# Side-chain edits in a minibinder against a bacterial WD40/YVTN/BNR-like repeat-containing protein

The target was a bacterial WD40/YVTN/BNR-like repeat-containing protein.

Target sequence: MEKDVLWTGSDDGLIHVSKDGGKNWENVTPPDAGKWMMWNCVDTDPFKKGTAYFAGTKYKLDDFAPYLYKTEDYGKTWKKIVTGIPAMHFTRAIRADKKRAGLLYAGTEYGMYISYDDGANWQSFQLNL

Starting minibinder sequence: NIKSQLNYIILVLIESDDGDLDLIIEIIELFRQALAGDRESAKKLIKILEEYIKSLEKSGKKSKRTKKAIKAARNVIKFLKKKLS

Predicted complex (target, then binder):
């Protein structure tokens, strides 16, 4: 966890970052996330400074797509990292593994997905249950 | 159904500050093995879920999410005990 770097995501669809322990906050909301995102989960990368992951949902708007975003520069730029997650498997949570660099996992109502490559590709872990 | 109960437990584990992928993988593999009839996997998963419930109860958190996770864990334990009987 990077000292003095704090992240917030809210049900109003905004993401903010503070680099000074919460004294000042910058709106760094991904411009392509669109309106009405509910940001459900945030995690930081223990191996990479400036790196955070957000999981958001729009299922209350009848949009069941997964929304996962990664920044590596304190929110200046974002990538949507959902490749390999089915279009109807909205993601409620995302975590960066604390032991293995580049390993992420995401929770959906249909099972867990794992990425071994920093979110570039996702695989189902439990779909045959 | 019981698969959705297990998935809810996993979602709560992923969301927690103490996320532990190794524990999550173990839970999933033990559940798969228990469904396939492995009695020792069922017993081990019951023990894991009982300790999980205890940890949630000790946390003092009374959120809707925590209460639902405890209920889901109890339902999975009940299911597994029926398979062992």
């Amino acid at each position: 966890m990077e000292k003095d770097v704090l992240w917030t995501g809210s049900d109003d669809g905004l993401i903010h970052v503070s680099k000074d322990g919460g004294k000042n906050w910058e709106n760094v909301t991904p411009p392509d996330a669109g309106k009405w995102m509910m940001w459900n989960c945030v995690d930081t990368d223990p191996f990479k400074k400036g790196t955070a992951y957000f999981a958001g949902t729009k299922y209350k708007l009848d949009d069941f797509a997964p929304y996962l975003y990664k920044t590596e520069d304190y929110g200046k730029t974002w990538k949507k990292i959902v490749t390999g997650i089915p279009a109807m498997h909205f993601t409620r949570a995302i975590r960066a593994d604390k032991k293995r660099a580049g390993l992420l996992y995401a929770g959906t109502e249909y099972g867990m997905y794992i990425s071994y490559d920093d979110g570039a590709n996702w695989q189902s872990f439990q779909l045959n249950l | 159904n019981i698969k959705s109960q297990l998935n809810y437990i996993i979602l709560v584990l992923i969301e927690s500050d103490d996320g532990d992928l190794d524990l999550i993988i173990e839970i999933i593999e033990l559940f798969r093995q228990a469904l396939a009839g492995d009695r020792e996997s069922a017993k081990k998963l019951i023990k894991i879920l009982e300790e999980y419930i205890k940890s949630l109860e000790k946390s003092g958190k009374k959120s809707k999410r925590t209460k639902k996770a405890i209920k889901a864990a109890r339902n999975v334990i009940k299911f597994l005990k029926k398979k062992l009987s």

All structures and binding effects described here were inferred by computation rather than observed.

## 1. E15G/L21Q/D22N/E29K

With E15G/L21Q/D22N/E29K in place, the target was predicted to be engaged far worse than by the starting sequence, which remained the parent. In helix 2 of the binder, L21 had rested against target L103, Y105 and M112, while D22 formed salt bridges with target K99 and R100. The variant could not be placed reliably on the target. Losing both a hydrophobic side chain and a complementary charge was a plausible cause, although the four edits could not be separated.

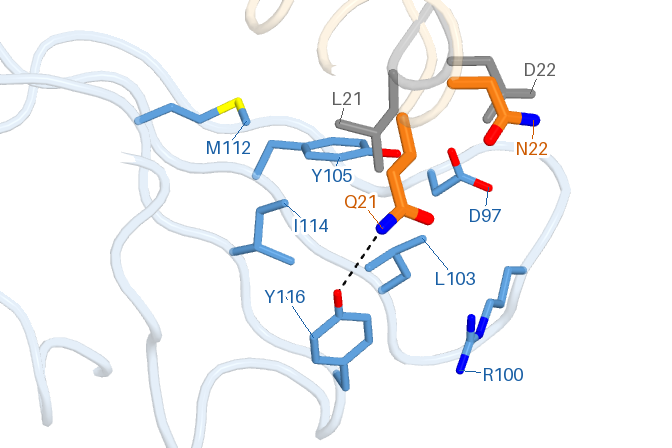
L21Q and D22N near target R100, L103, Y105 and M112, with old side chains in gray, new ones in orange and target residues in blue. Dashes in these pictures mark polar contacts in a single prediction; the description keeps to bonds found in a majority of the models.

## 2. I10Q/L21V/I28D/F31Y

The I10Q/L21V/I28D/F31Y variant was predicted to bind far less avidly than the parent sequence. The shorter binder V21 met target R95 and Y105 but no longer reached L103 or M112. Binder D28 put a charge against the ring of target F125, and Y31 lost the contact F31 had made with target L129. Together, the edits probably eroded the hydrophobic face of helix 2.

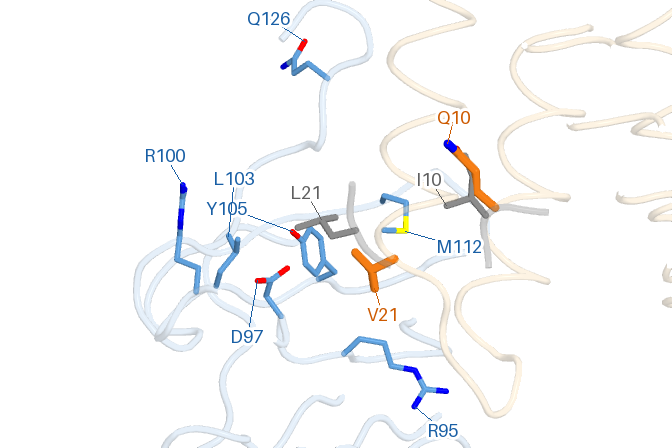
L21V and I10Q, shown with target R95, L103, Y105 and M112.

## 3. I10M/E29H

I10M/E29H gave a worse predicted binder. Neither side chain at binder position 10 held a lasting contact, and H29 gave up the faint touch of E29 on target F125. Binder L21 also lost target M112, but these small changes did not clearly explain the result.

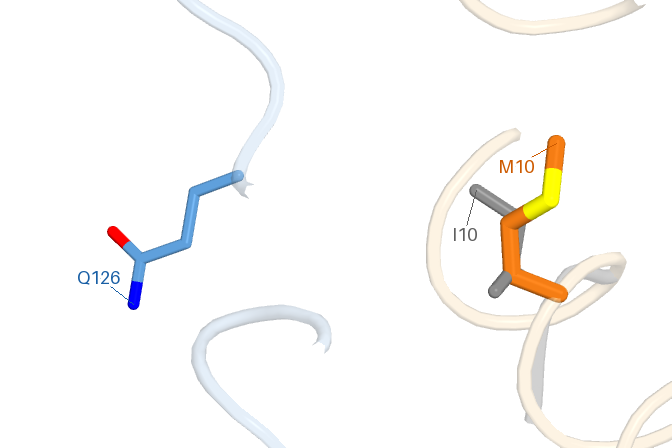
I10M, shown with target Q126.

## 4. I25R/I28V

Of the parent sequence and the I25R/I28V variant, the better predicted binder was the parent. Both new side chains in helix 2 stayed against target F125; R25 added a hydrogen bond to target Y116, and V28 reached target L127. However, binder L21 lost target M112, and binder D22 lost its salt bridge with target R100, which may have outweighed the gains.

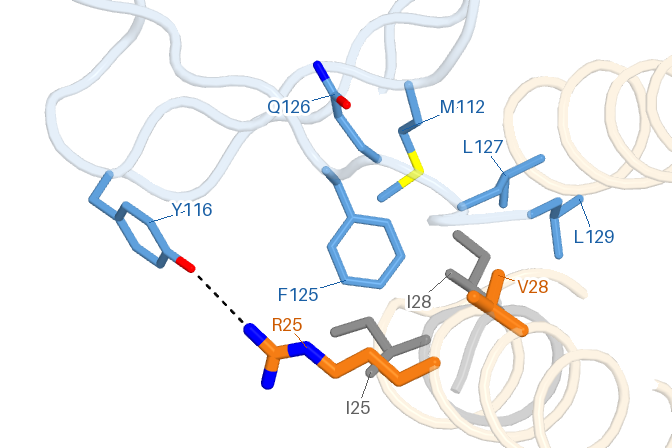
I28V and I25R, shown with target Y116, F125 and L127.

## 5. L21F

As a result of L21F, predicted affinity was gained, and the variant became the parent sequence. The phenylalanine kept the leucine's contacts with target L103 and Y105 and exchanged M112 for I114. A larger, wholly nonpolar ring seemed to suit this hydrophobic patch. Elsewhere, binder E15 gained a salt bridge with target R92, and binder D17 settled against target R95, though close to the like-charged target D43.

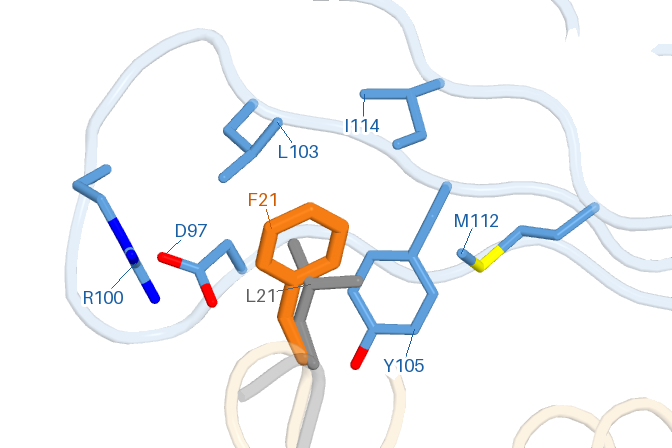
L21F, shown with target L103, Y105, M112 and I114.

## 6. E15Q/E29R

Under E15Q/E29R, the predicted interface became much weaker. In helix 1, binder E15 had paired with target R92 and hydrogen-bonded through its own backbone to target R95. The neutral Q15 lost both interactions, although it found the backbone of R92 and stayed against target A93. Binder R29, like E29, only grazed target F125, so the lost charge at position 15 was the likelier cause.

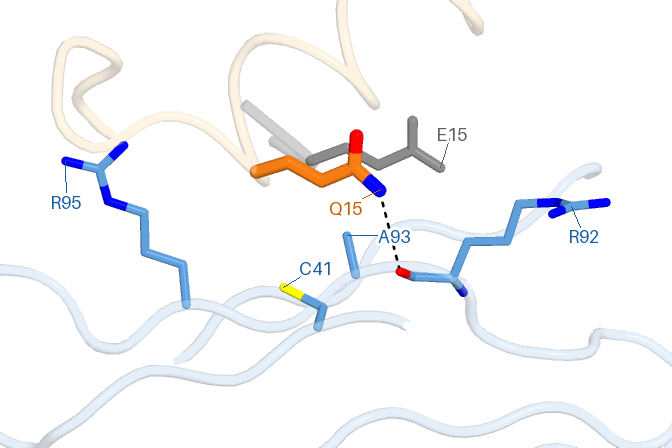
E15Q, shown with target R92, A93 and R95.

## 7. L11I/D20V

With L11I/D20V in place, the target was predicted to be engaged far worse than by the parent sequence. In helix 1, binder I11 kept target R92, G107 and E109 but lost T108, perhaps because isoleucine branches closer to the backbone. In the following binder loop, V20 exchanged a salt bridge with target K99 for contact with Y105, and D17 lost its salt bridge with target R95. Either edit could have been responsible.

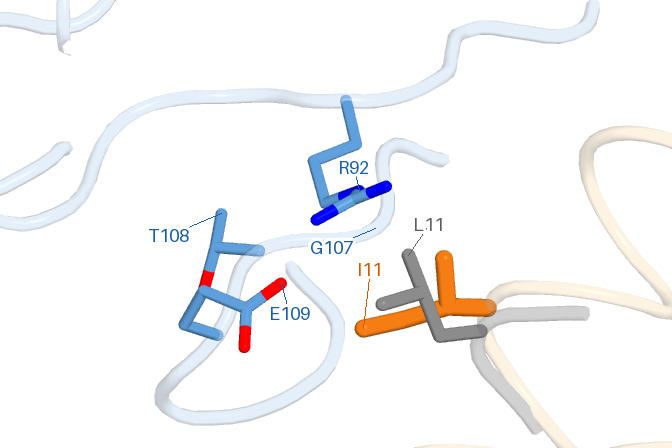
L11I, shown with target R92, G107, T108 and E109.

## 8. I14M

The I14M variant was expected to bind far less avidly than the parent sequence. In helix 1, binder I14 had fitted against the target strands at A93, Y105 and M112. Methionine lost M112 and extended toward A106 and G107, while the neighboring binder E15 lost its hold on target A93 and R95. The site therefore appeared to need the compact, branched shape of isoleucine as well as its hydrophobicity.

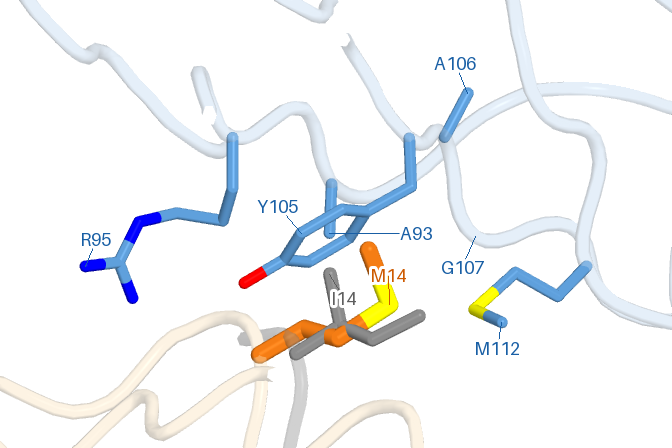
I14M, shown with target A93, Y105, A106, G107 and M112.

## 9. E29I

E29I produced a worse predicted binder. The glutamate in helix 2 had only brushed target F125, and the isoleucine made no persistent contact. Farther away, binder L11 lost target T108 and E109, and binder E15 lost its salt bridge with target R92. The effect seemed indirect, and the local contacts did not account for it.

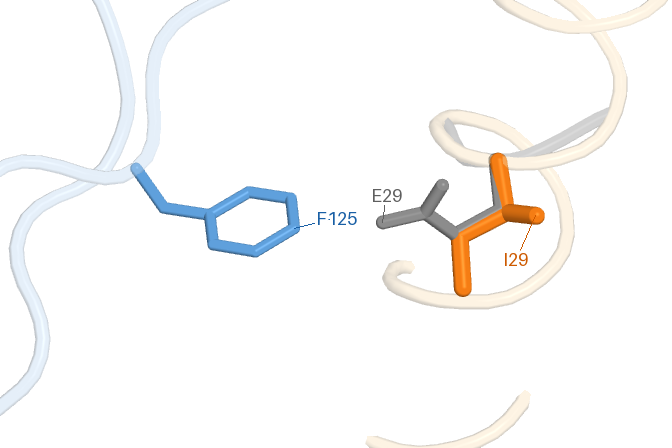
E29I, shown with target F125.

## 10. I14Q/D17Q

Between the parent sequence and the I14Q/D17Q variant, the parent was by far the better predicted binder. No dependable binding arrangement emerged for the variant. Binder Q14 put a polar amide where isoleucine had met target A93, Y105 and M112, and Q17 removed the charge that had paired with target R95. Given the sensitivity seen with I14M, position 14 was the stronger suspect.

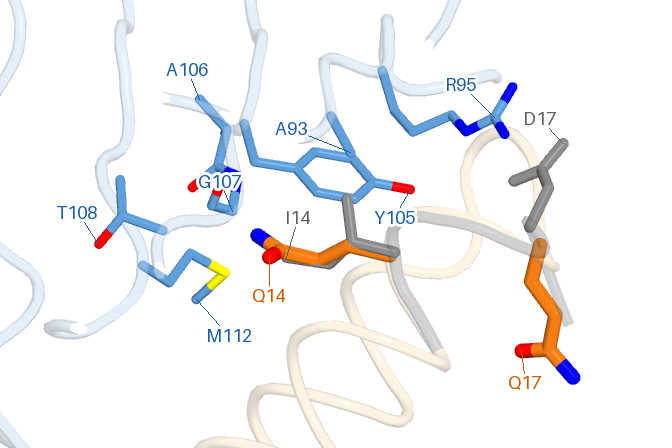
I14Q and D17Q, with the variant overlaid on the parent's pose near target A93, R95, Y105 and M112.

## 11. E15N

As a result of E15N, much predicted affinity was lost, and the binder's placement became uncertain. Asparagine is shorter than glutamate and uncharged, so it could not reproduce the salt bridge with target R92. This single edit supported the inference from E15Q/E29R that an amide was a poor substitute for the acid at binder position 15.

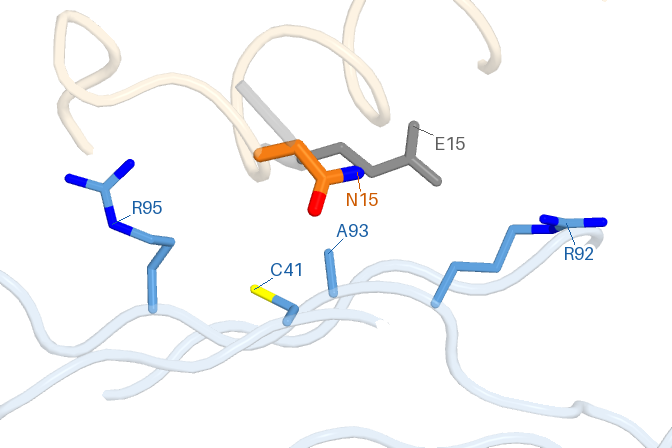
E15N, shown with target R92, A93 and R95.

## 12. G19F/D20Q/I28V/R32L

Under G19F/D20Q/I28V/R32L, the predicted interface became much weaker, and no credible complex was obtained. In the binder loop, the edits replaced a flexible glycine near target Y105 and removed the acid paired with target K99. In helix 2, they shortened the side chain against target F125 and L127 and removed an arginine lying loosely along the same target loop. Their individual costs were unresolved.

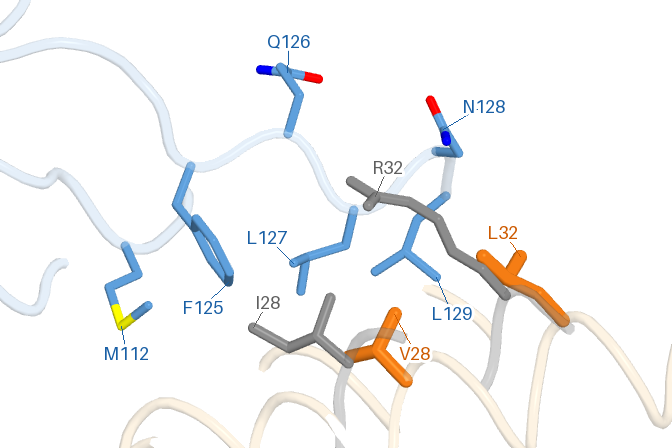
I28V and R32L, shown with target F125, Q126 and L127.

## 13. F21Y/R32D

With F21Y/R32D in place, the target was predicted to be engaged far worse than by the parent sequence. Binder Y21 retained target L103, Y105 and I114 and added a backbone hydrogen bond to Y105. Binder D32 left target F125, Q126 and L127 and only skimmed L129. The added hydroxyl or the charge reversal may have been costly, but the contacts did not settle which.

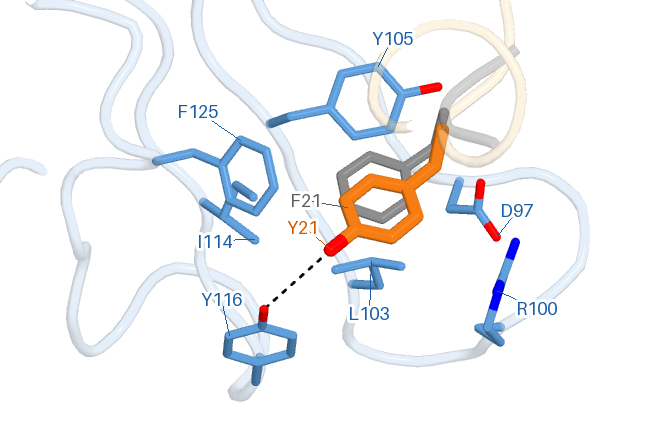
F21Y, shown with target L103, Y105 and I114.

## 14. D17G/I24L/I28Y/E29I

The D17G/I24L/I28Y/E29I variant was predicted to bind more avidly than the parent sequence, and replaced it. Binder Y28 kept target F125 and L127 and also reached M112, plausibly because its ring covered more of this nonpolar surface. Binder L24 preserved contact with target Y105 and M112, and binder I10 now met M112 as well.

Binder G17 gave up the salt bridge with target R95 but also removed an acid from beside target D43. Binder I29 again made no lasting contact and, having been unfavorable alone, may simply have been carried along. No single edit could be credited.

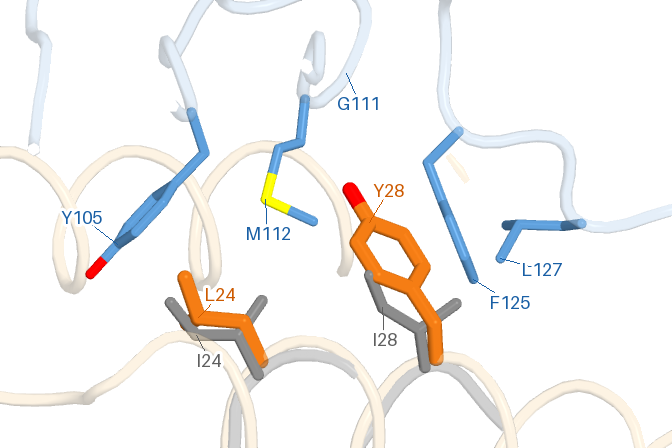
I28Y and I24L, shown with target Y105, M112, F125 and L127.

## 15. K3R/I25M/Y28H/R32K

K3R/I25M/Y28H/R32K yielded a much worse predicted binder. Binder R3 kept target L129 but lost L127, and K32 rested on L129 alone. Binder M25 and H28 retained their predecessors' partners, with H28 adding a hydrogen bond to the backbone of target F125. The salt bridges from binder E15 to target R92 and from binder D22 to target K99 disappeared, however, suggesting a disturbance beyond the edited sites.

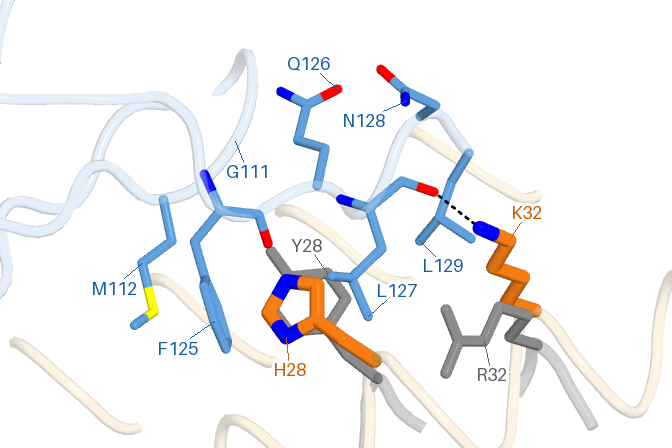
Y28H and R32K, shown with target M112, F125, L127 and L129.

## 16. R32I

Of the parent sequence and the R32I variant, the better predicted binder was the parent, by a wide margin. The arginine in helix 2 had lightly touched target L127, N128 and L129, whereas isoleucine lay firmly against L127 alone. The contacts did not explain so large a loss, although the reach and polar tip of arginine may have mattered.

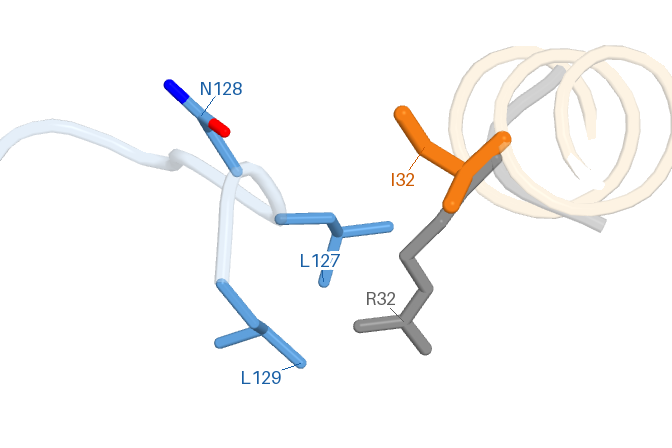
R32I, shown with target L127, N128 and L129.

## 17. A73T

As a result of A73T, predicted affinity was neither appreciably gained nor lost, and the parent sequence was retained. Neither alanine nor threonine at this site in binder helix 4 made sustained contact with the target, consistent with the neutral outcome.

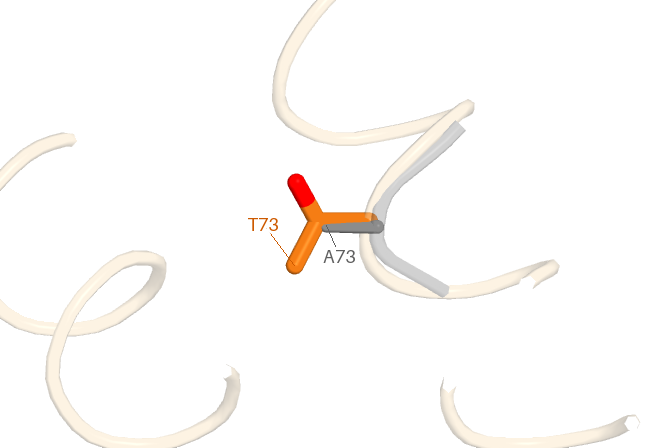
A73T, with no target residue near enough to be drawn.

## 18. K3L/K68R

Under K3L/K68R, the predicted interface became stronger, and the variant became the parent sequence. Binder L3 lost target L127 but offered a fully nonpolar partner to L129. In helix 4, where K68 had made no stable contact, R68 formed a salt bridge with target E109, despite lying near the like-charged target R92. Binder R32 also gained a hydrogen bond to the backbone of target L127. Either edit, or both, could have produced the improvement.

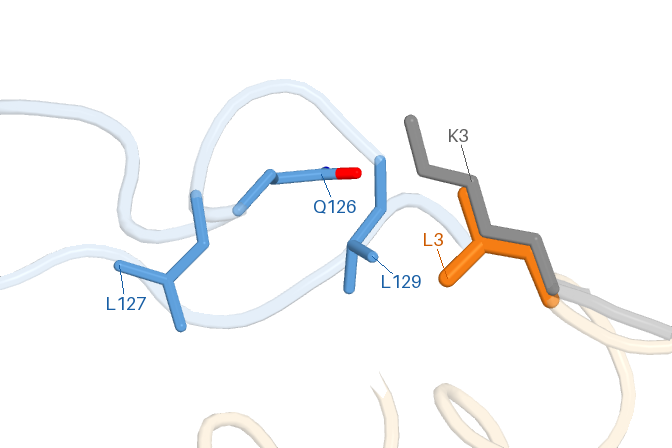
K3L, shown with target Q126, L127 and L129.

## 19. E15K/R32D/L35I/R68K

With E15K/R32D/L35I/R68K in place, the target was predicted to be engaged far worse than by the parent sequence, and the variant could not be positioned with confidence. Binder K15 put a positive charge where glutamate had paired with target R92. Binder D32 removed the arginine bonded to the backbone of target L127, and K68 withdrew the arginine paired with target E109. Binder L35 had been marginal, at the edge of target L129, so the other edits were likelier causes.

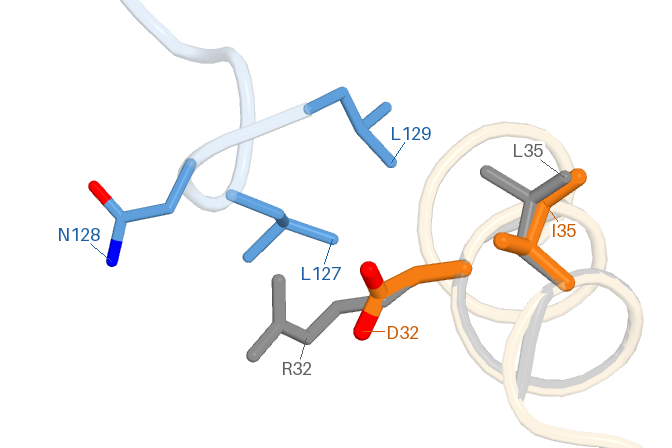
R32D and L35I, with the variant overlaid on the parent's pose near target L127, N128 and L129.

## The best design and the target's preferences

The best design was variant 18, which carried K3L/D17G/L21F/I24L/I28Y/E29I/K68R. It had a confidently modelled interface and was predicted to bind far better than the starting design.

Final sequence: NILSQLNYIILVLIESGDGDFDLLIEIYILFRQALAGDRESAKKLIKILEEYIKSLEKSGKKSKRTKRAIKAARNVIKFLKKKLS

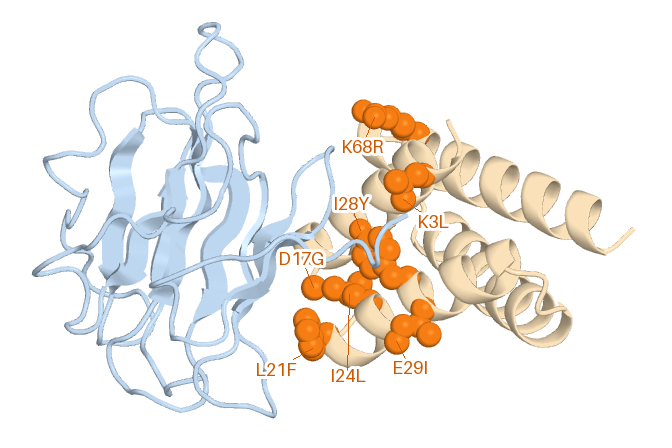
The whole final complex, with the target in pale blue, the binder in pale orange and side chains that differ from the start as orange spheres.

The predictions favored a hydrophobic face spread across two helices. In helix 1, binder L11 lay against target R92 and G107 to E109, and the branched I14 against A93, Y105 and M112. In helix 2, phenylalanine at position 21 suited target L103, Y105 and I114, while binder L24, I25 and Y28 covered the surface running from target Y105 and M112 to F125. Binder L3, I29 and F31 extended this face to target L127 and L129. Of these preferences, only I14 and F21 were supported by single edits.

Around that face, the predictions favored glutamate at binder position 15 for target R92, aspartate at 22 for target K99 and R100, arginine at 32 for the backbone of target L127 and, more tentatively, arginine at 68 for target E109. They disfavored methionine or glutamine at 14, loss of the acid at 15, and replacement of D20 or R32. Smaller or more polar side chains at 21 and 28 also appeared only in weaker predicted binders, though always alongside other edits.